Student: The target is the arsenical resistance operon repressor ArsD from Longimonas, and the starting design is a 67-residue minibinder. How does it sit?

Target: MPLPTFSASLNRTKATMPKEATMPTIDVFDPPMCCSTGVCGPEADETLVAFSGALRKLRRHGAEVTRYNPSTTPEAFMDTAVVYDALMDDGHDVLPLILVDGEIVHTGDYPSRDELNQLVGLEPA

Starting design: SFRDDLELARRFLKNGAPKNKRHAKVFSLLLRINFEFAKKHGEVSDEEIKEYYKIQEELKKLEKKLN

Computed backbone of the complex, before any changes:
């Protein structure tokens, strides 16, 4: 069993070309989704699961994905200017609100996987 | 839970207070969003409703004093 360093630490990690294109930064400002535990929204389970899966795939491809919730991370809503402005202008119906590289690309519902990929610029139309 | 949201709001007012009008407005809006969600799902007691409106009044007064 004394060999994991041999296969993991090779020149592959060093010799790999770091050709990272600019990875998108995705920020999702979720509406409340809590029930008795403050964890889930029952009516959106299938859509929310699919959306979360789409985000996980994007993260695996190098996207930087962060999610914010009004109950646990209220500071993000208060401190992000475009989100603040959208909430004050249009009310809470603007949630969920999705930013890509700091710009609002989608509001009011969760996009499909295909729509999300197009919004982040990773899939040709 | 909404009770947890109310407890956070009270701590916010006592310990961290909104730094400006923008913070006060957004915090008030977020608390309202959480309240509407809790009402929709039948998870708000009469006691919580009273506390919610007290907190909103305190935020409104504070907002008038802030820059």
């Amino acid at each position: 069993m004394p060999l994991p360093t041999f296969s993991a630490s090779l020149n592959r990690t060093k010799a790999t070309m770091p050709k990272e294109a600019t990875m998108p930064t995705i920020d999702v400002f979720d509406p409340p989704m809590c029930c008795s535990t403050g964890v889930c929204g029952p009516e959106a389970d299938e859509t929310l699961v699919a959306f979360s899966g789409a985000l996980r795939k994007l993260r695996r491809h190098g996207a930087e994905v962060t999610r914010y919730n009004p109950s646990t991370t209220p500071e993000a809503f208060m401190d992000t200017a475009v989100v603040y402005d959208a909430l004050m202008d249009d009310g809470h119906d603007v949630l969920p609100l999705i930013l890509v590289d700091g710009e609002i690309v989608h509001t009011g519902d969760y996009p499909s996987r295909d729509e999300l990929n197009q919004l982040v610029g990773l899939e040709p139309a | 839970s909404f009770r947890d949201d109310l407890e956070l709001a009270r701590r916010f007012l006592k310990n961290g207070a909104p730094k400006n009008k923008r913070h006060a407005k957004v915090f008030s809006l977020l608390l309202r969003i959480n309240f509407e969600f809790a009402k929709k799902h039948g998870e708000v007691s009469d006691e919580e409703i009273k506390e919610y409106y007290k907190i909103q009044e305190e935020l409104k007064k504070l907002e008038k004093k802030l820059n």

Tutor: Its second helix lies along a largely hydrophobic surface, from the target's Y84 and M88, past F77, M78 and P74, to loop residues P32 and M33. The first helix adds contacts through D5, L8 and F12. These poses and all the outcomes are structure predictions, with no experimental check.

Student: What does R22->W do in the binder's second helix?

Tutor: It is predicted to weaken binding. Arginine rests against the target's Y84, whereas tryptophan hardly reaches it. The rigid ring may be unable to follow the flexible arginine's path.

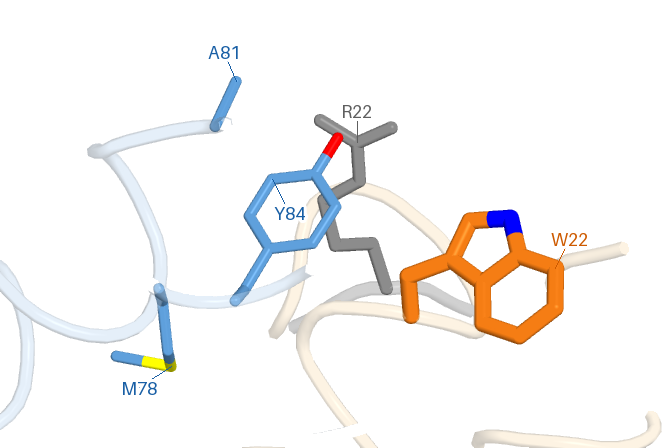
R22->W beside the target's M78, A81 and Y84, with the old side chain gray, the new one orange and target residues blue. Throughout, dashed lines are the polar contacts of just the one model drawn; the text follows the consensus of the predictions, so the two can differ.

Student: And K25->E, on the same helix?

Tutor: Predicted binding is essentially unchanged. Both side chains lie against the target's M88, so the sign of the charge seems to matter little. K25 stays.

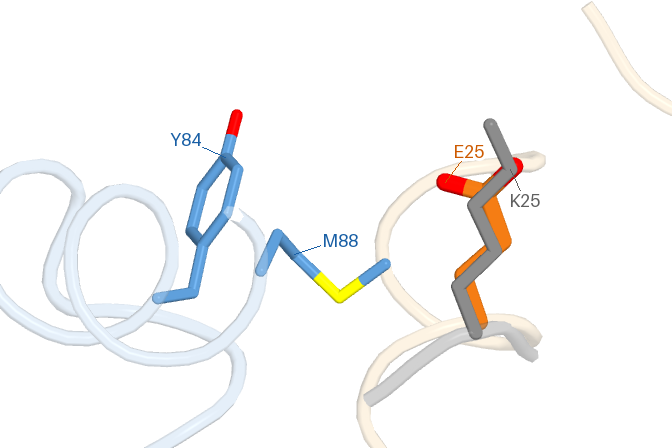
K25->E near the target's Y84 and M88.

Student: What about K25->I?

Tutor: The modelled interaction gets stronger. The partner is still the target's M88, but a fully nonpolar side chain probably suits methionine better than either charged one. This becomes the best design so far.

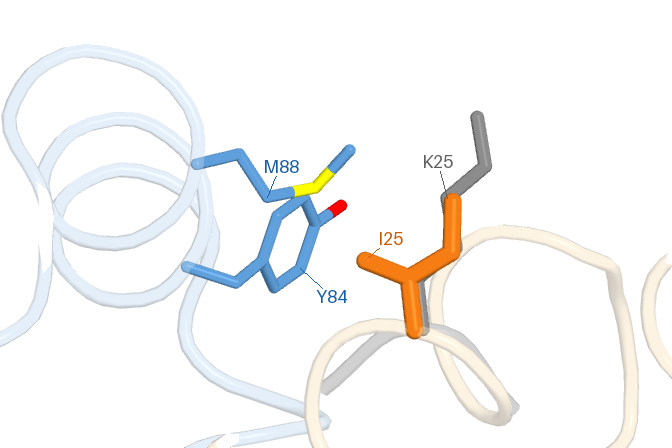
K25->I near the target's Y84 and M88.

Student: What happens with H23->Q?

Tutor: Predicted binding is reduced. Like histidine, glutamine touches the target's M78 and hydrogen-bonds to D79. Elsewhere, the binder's F27 loses the target's P74, while D5, F12 and N34 gain contacts. These mixed changes offer no clear explanation, and H23 stays.

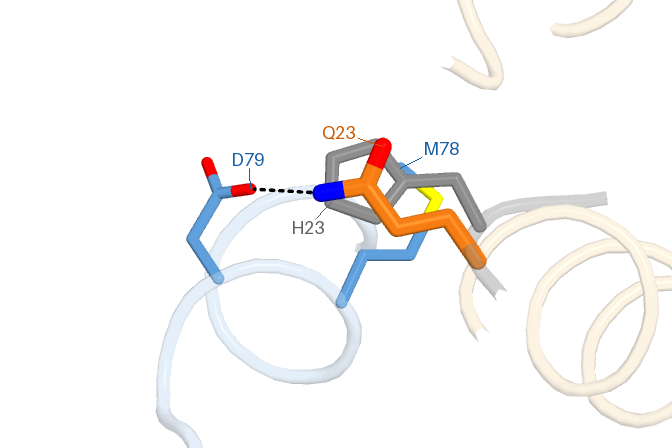
H23->Q with the target's M78 and D79.

Student: And L8->M, in the first helix?

Tutor: That edit is predicted to be advantageous. Leucine touches the target's P74, and methionine reaches S71 as well, perhaps because it is longer and more flexible. M8 joins I25 in the best design so far.

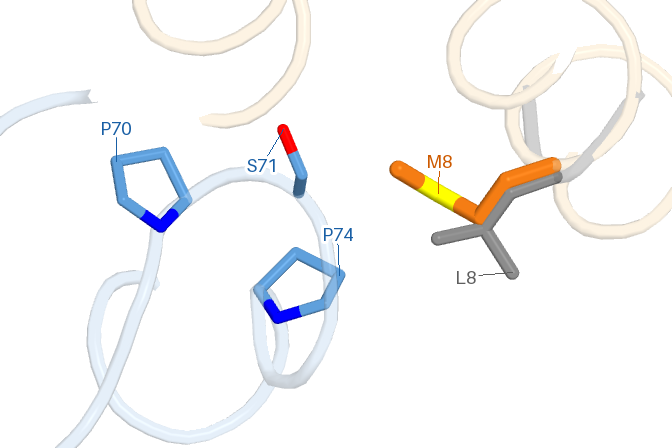
L8->M beside the target's P70, S71 and P74.

Student: How does H23->Q fare with M8 in place?

Tutor: Predicted binding is much weaker. Glutamine again keeps the contacts with the target's M78 and D79, but the binder's R22 loses a hydrogen bond to Y84. Histidine may help position this end of the helix, though that hardly explains so large a drop.

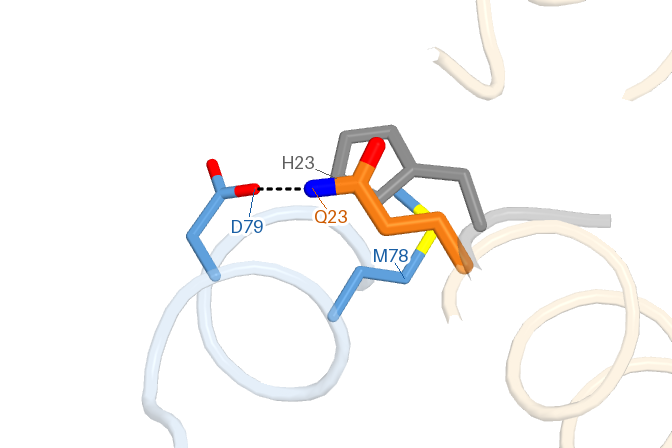
H23->Q alongside the target's M78 and D79.

Student: What about F27->V together with I33->T?

Tutor: The pair is predicted to be severely damaging. The binder's F27 covers the target's P74 and M78, and I33 meets P32 and H92, but the edited design has no reliable pose. Both edits remove hydrophobic bulk, and their effects cannot be separated here.

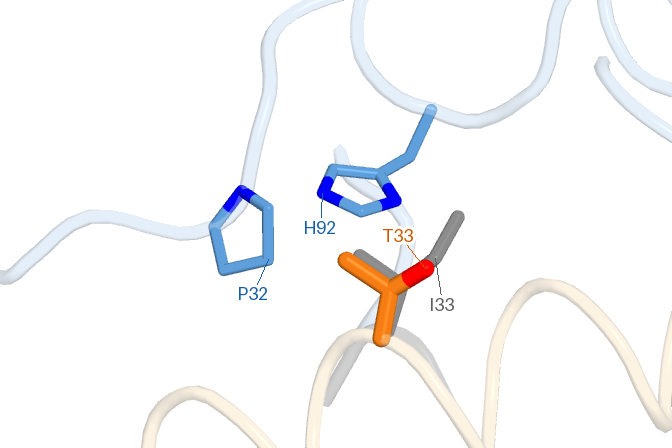
I33->T laid onto the earlier design's pose, near the target's P32 and H92.

Student: And I33->M with N34->L?

Tutor: Predicted binding is improved. The binder's new M33 keeps the target's P32 and trades H92 for L95. L34 gives up asparagine's hydrogen bond to S71 and nestles against P32, P70 and S71. Nonpolar side chains plausibly suit these proline-containing loops, although neither edit can take the credit alone. Both enter the best design so far.

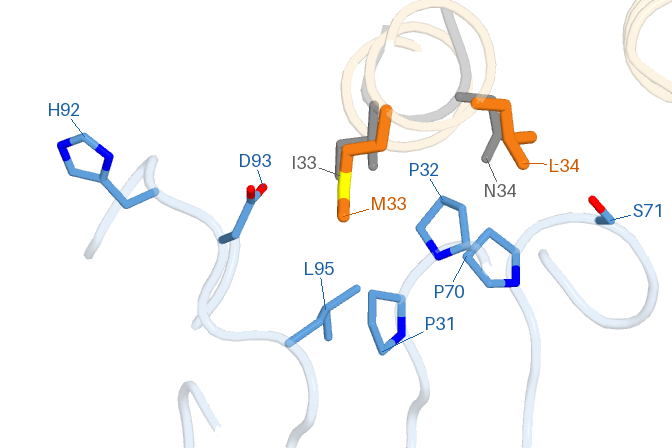
I33->M and N34->L among the target's P31, P32, P70, S71, H92, D93 and L95.

Student: What comes of L29->I with F37->W?

Tutor: Together they are predicted to be tolerated. Isoleucine keeps the target's L87 and adds M88. Tryptophan keeps phenylalanine's contacts with the target's P32, M33 and C34, and adds a hydrogen bond to the P32 backbone. The extra contacts bring no clear gain, so neither edit is kept.

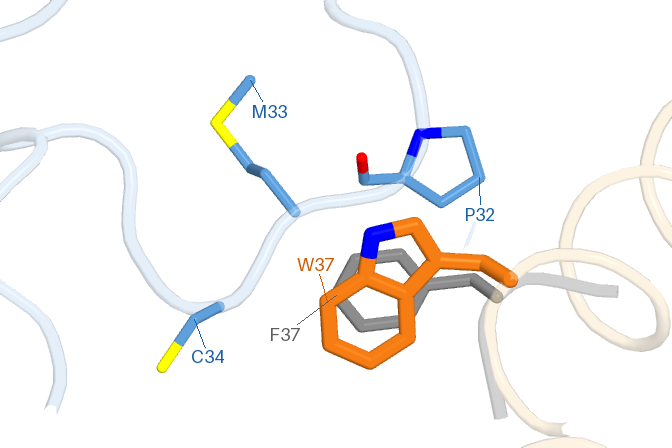
F37->W against the target's P32, M33 and C34.

Student: Suppose H23->Q comes with V26->M?

Tutor: Predicted binding stays about level. Glutamine still touches the target's M78 but lacks histidine's hydrogen bonds to D79 and the M78 backbone. Methionine keeps valine's M78, Y84 and M88 contacts and exchanges F77 for L87. It might offset a cost from glutamine, but there is no design with V26->M alone to tell us. Neither is carried forward.

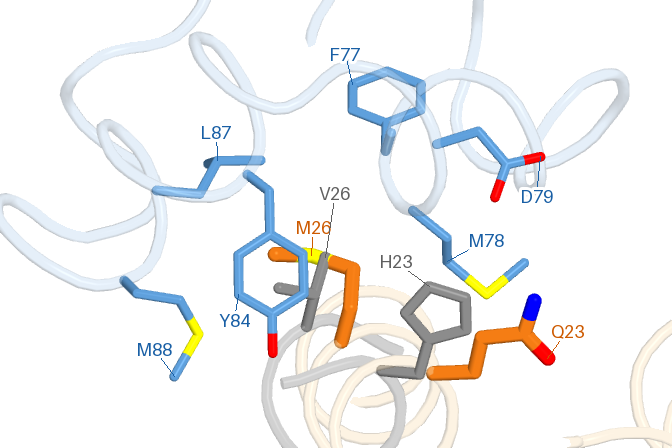
V26->M and H23->Q with the target's F77, M78, D79, Y84, L87 and M88.

Student: Back in the first helix, what about F12->Y?

Tutor: It leaves predicted binding much the same. Either ring leans on the target's M78, and the added hydroxyl finds no hydrogen-bond partner on the target. F12 remains.

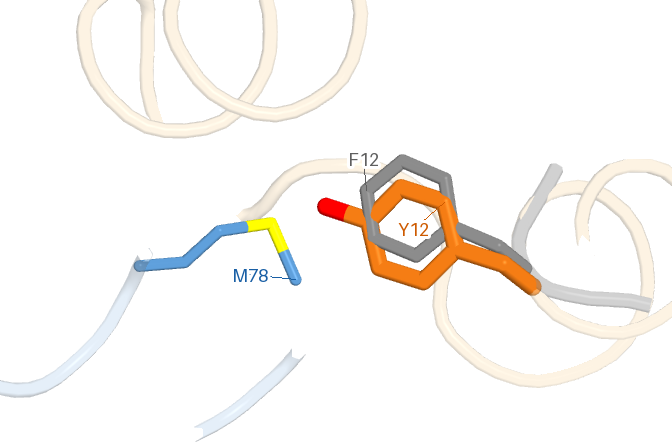
F12->Y next to the target's M78.

Student: And V26->R?

Tutor: The modelled interaction gets far weaker. Valine sits among the target's F77, M78, Y84 and M88. Arginine stays against only Y84 and hydrogen-bonds to the M78 backbone, while the binder shifts and its R22 loses Y84 and M88. This hydrophobic hollow seems to accept methionine but not a long, charged side chain.

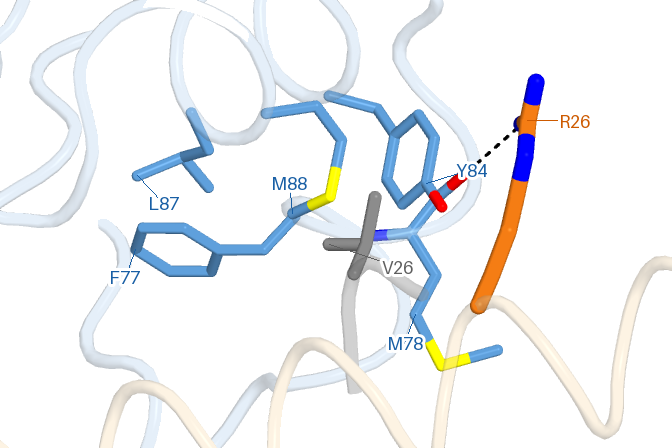
V26->R among the target's F77, M78, Y84, L87 and M88.

Student: What does F27->I do?

Tutor: It is predicted to weaken binding sharply. Phenylalanine spans the target's P74 and M78, but isoleucine reaches only M78. The binder's F12 picks up P74 and E75, yet R22 loses its hydrogen bond to Y84, and both R22 and V26 lose M88. The ring may keep the whole helix seated.

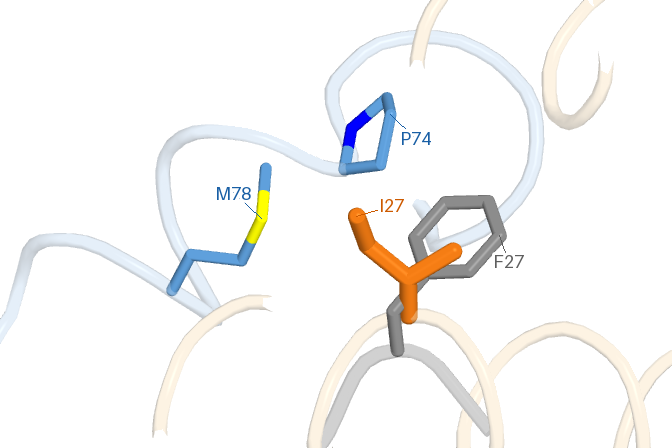
F27->I with the target's P74 and M78.

Student: How about L30->K?

Tutor: Predicted binding is greatly reduced. Leucine tucks against the target's P70, P74 and F77, and with lysine no dependable pose emerges. Burying a charge among those nonpolar rings is probably costly.

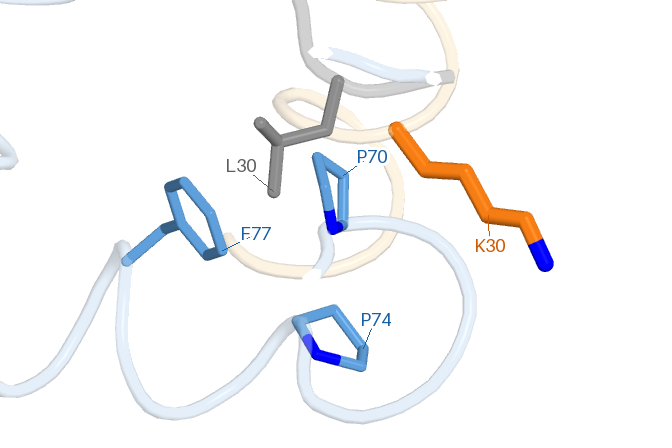
L30->K near the target's P70, P74 and F77.

Student: And R22->F with L34->M?

Tutor: This combination is predicted to be highly damaging. Its placement is too uncertain to read new contacts from. Phenylalanine cannot make arginine's hydrogen bond to the target's Y84, and methionine may fit P32, P70 and S71 differently from leucine. Either edit, or both, could be responsible.

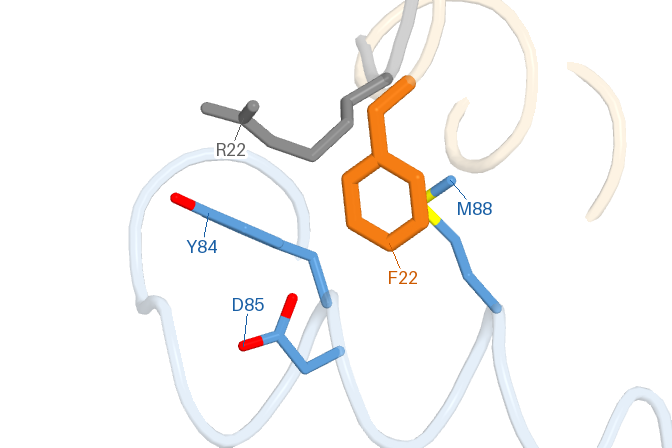
R22->F laid onto the earlier design's pose, near the target's Y84, D85 and M88.

Student: What happens with F27->L?

Tutor: Predicted binding is weaker, though less drastically than with isoleucine. Leucine also keeps the target's M78 and loses P74, with the same changes around the binder's F12, R22 and V26. The contacts don't explain the gap between them, but leucine's greater preference for helices might.

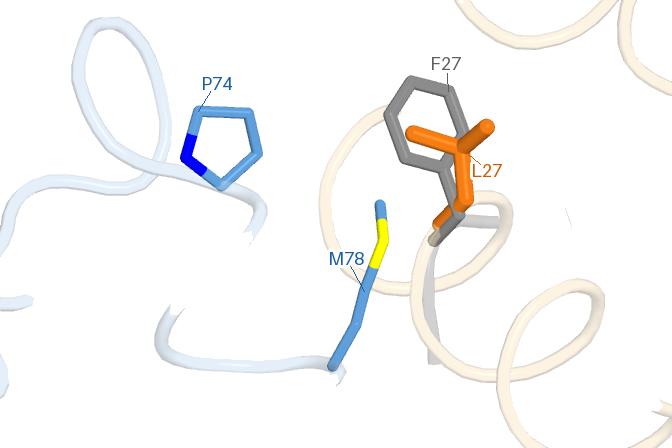
F27->L with the target's P74 and M78.

Student: And L30->S?

Tutor: The modelled interaction gets much weaker, and no trustworthy pose remains. Serine is probably too small and polar to replace leucine against the target's P70, P74 and F77. Taken with lysine, it suggests that this spot needs nonpolar bulk.

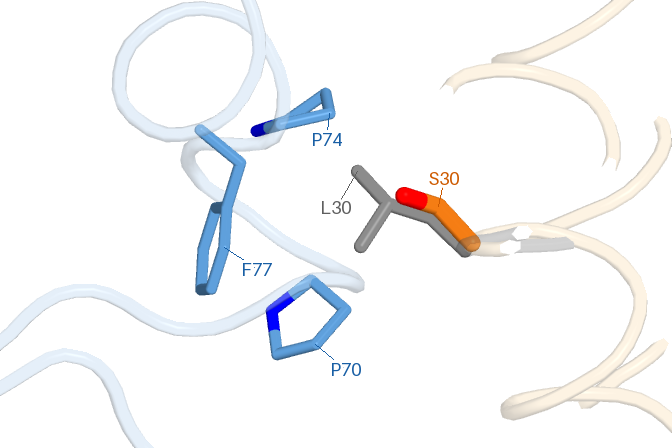
L30->S laid onto the earlier design's pose, near the target's P70, P74 and F77.

Student: Which design is best overall?

Tutor: The one carrying L8->M, K25->I, I33->M and N34->L. Its predicted binding is far stronger than the starting design's, and its interface is modelled with confidence.

Final design: SFRDDLEMARRFLKNGAPKNKRHAIVFSLLLRMLFEFAKKHGEVSDEEIKEYYKIQEELKKLEKKLN

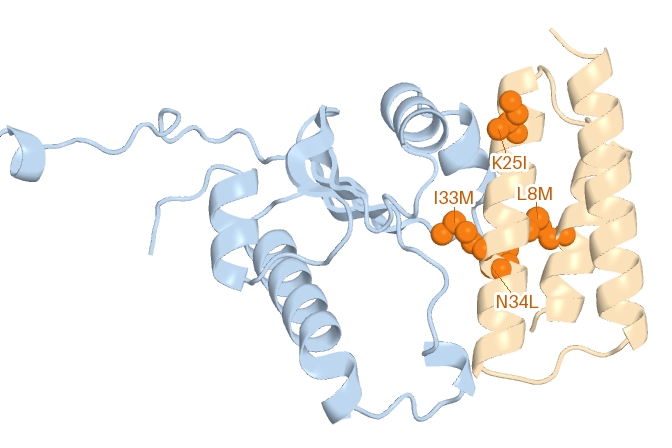
The whole final complex, with the target pale blue, the binder pale orange and side chains that differ from the start as orange spheres.

Student: So what does this target want from a binder?

Tutor: The predictions favor a helix with a continuous hydrophobic face. At its center, binder position 26 wants a nonpolar side chain among the target's F77, M78, Y84 and M88, position 27 a phenylalanine spanning P74 and M78, and position 30 a leucine against P70, P74 and F77. Around these, they favor isoleucine at 25 for M88, methionine at 8 for P74, and the binder's M33 and L34 as a pair for the target's loops. The binder's R22 and H23 are worth keeping for their hydrogen bonds to Y84 and D79, while positions 12, 29 and 37 appear to accept similar side chains.

They disfavor a positive charge at 26 or 30, a small polar residue at 30, aliphatic replacements at 27, tryptophan at 22, and glutamine at 23 as a lone edit.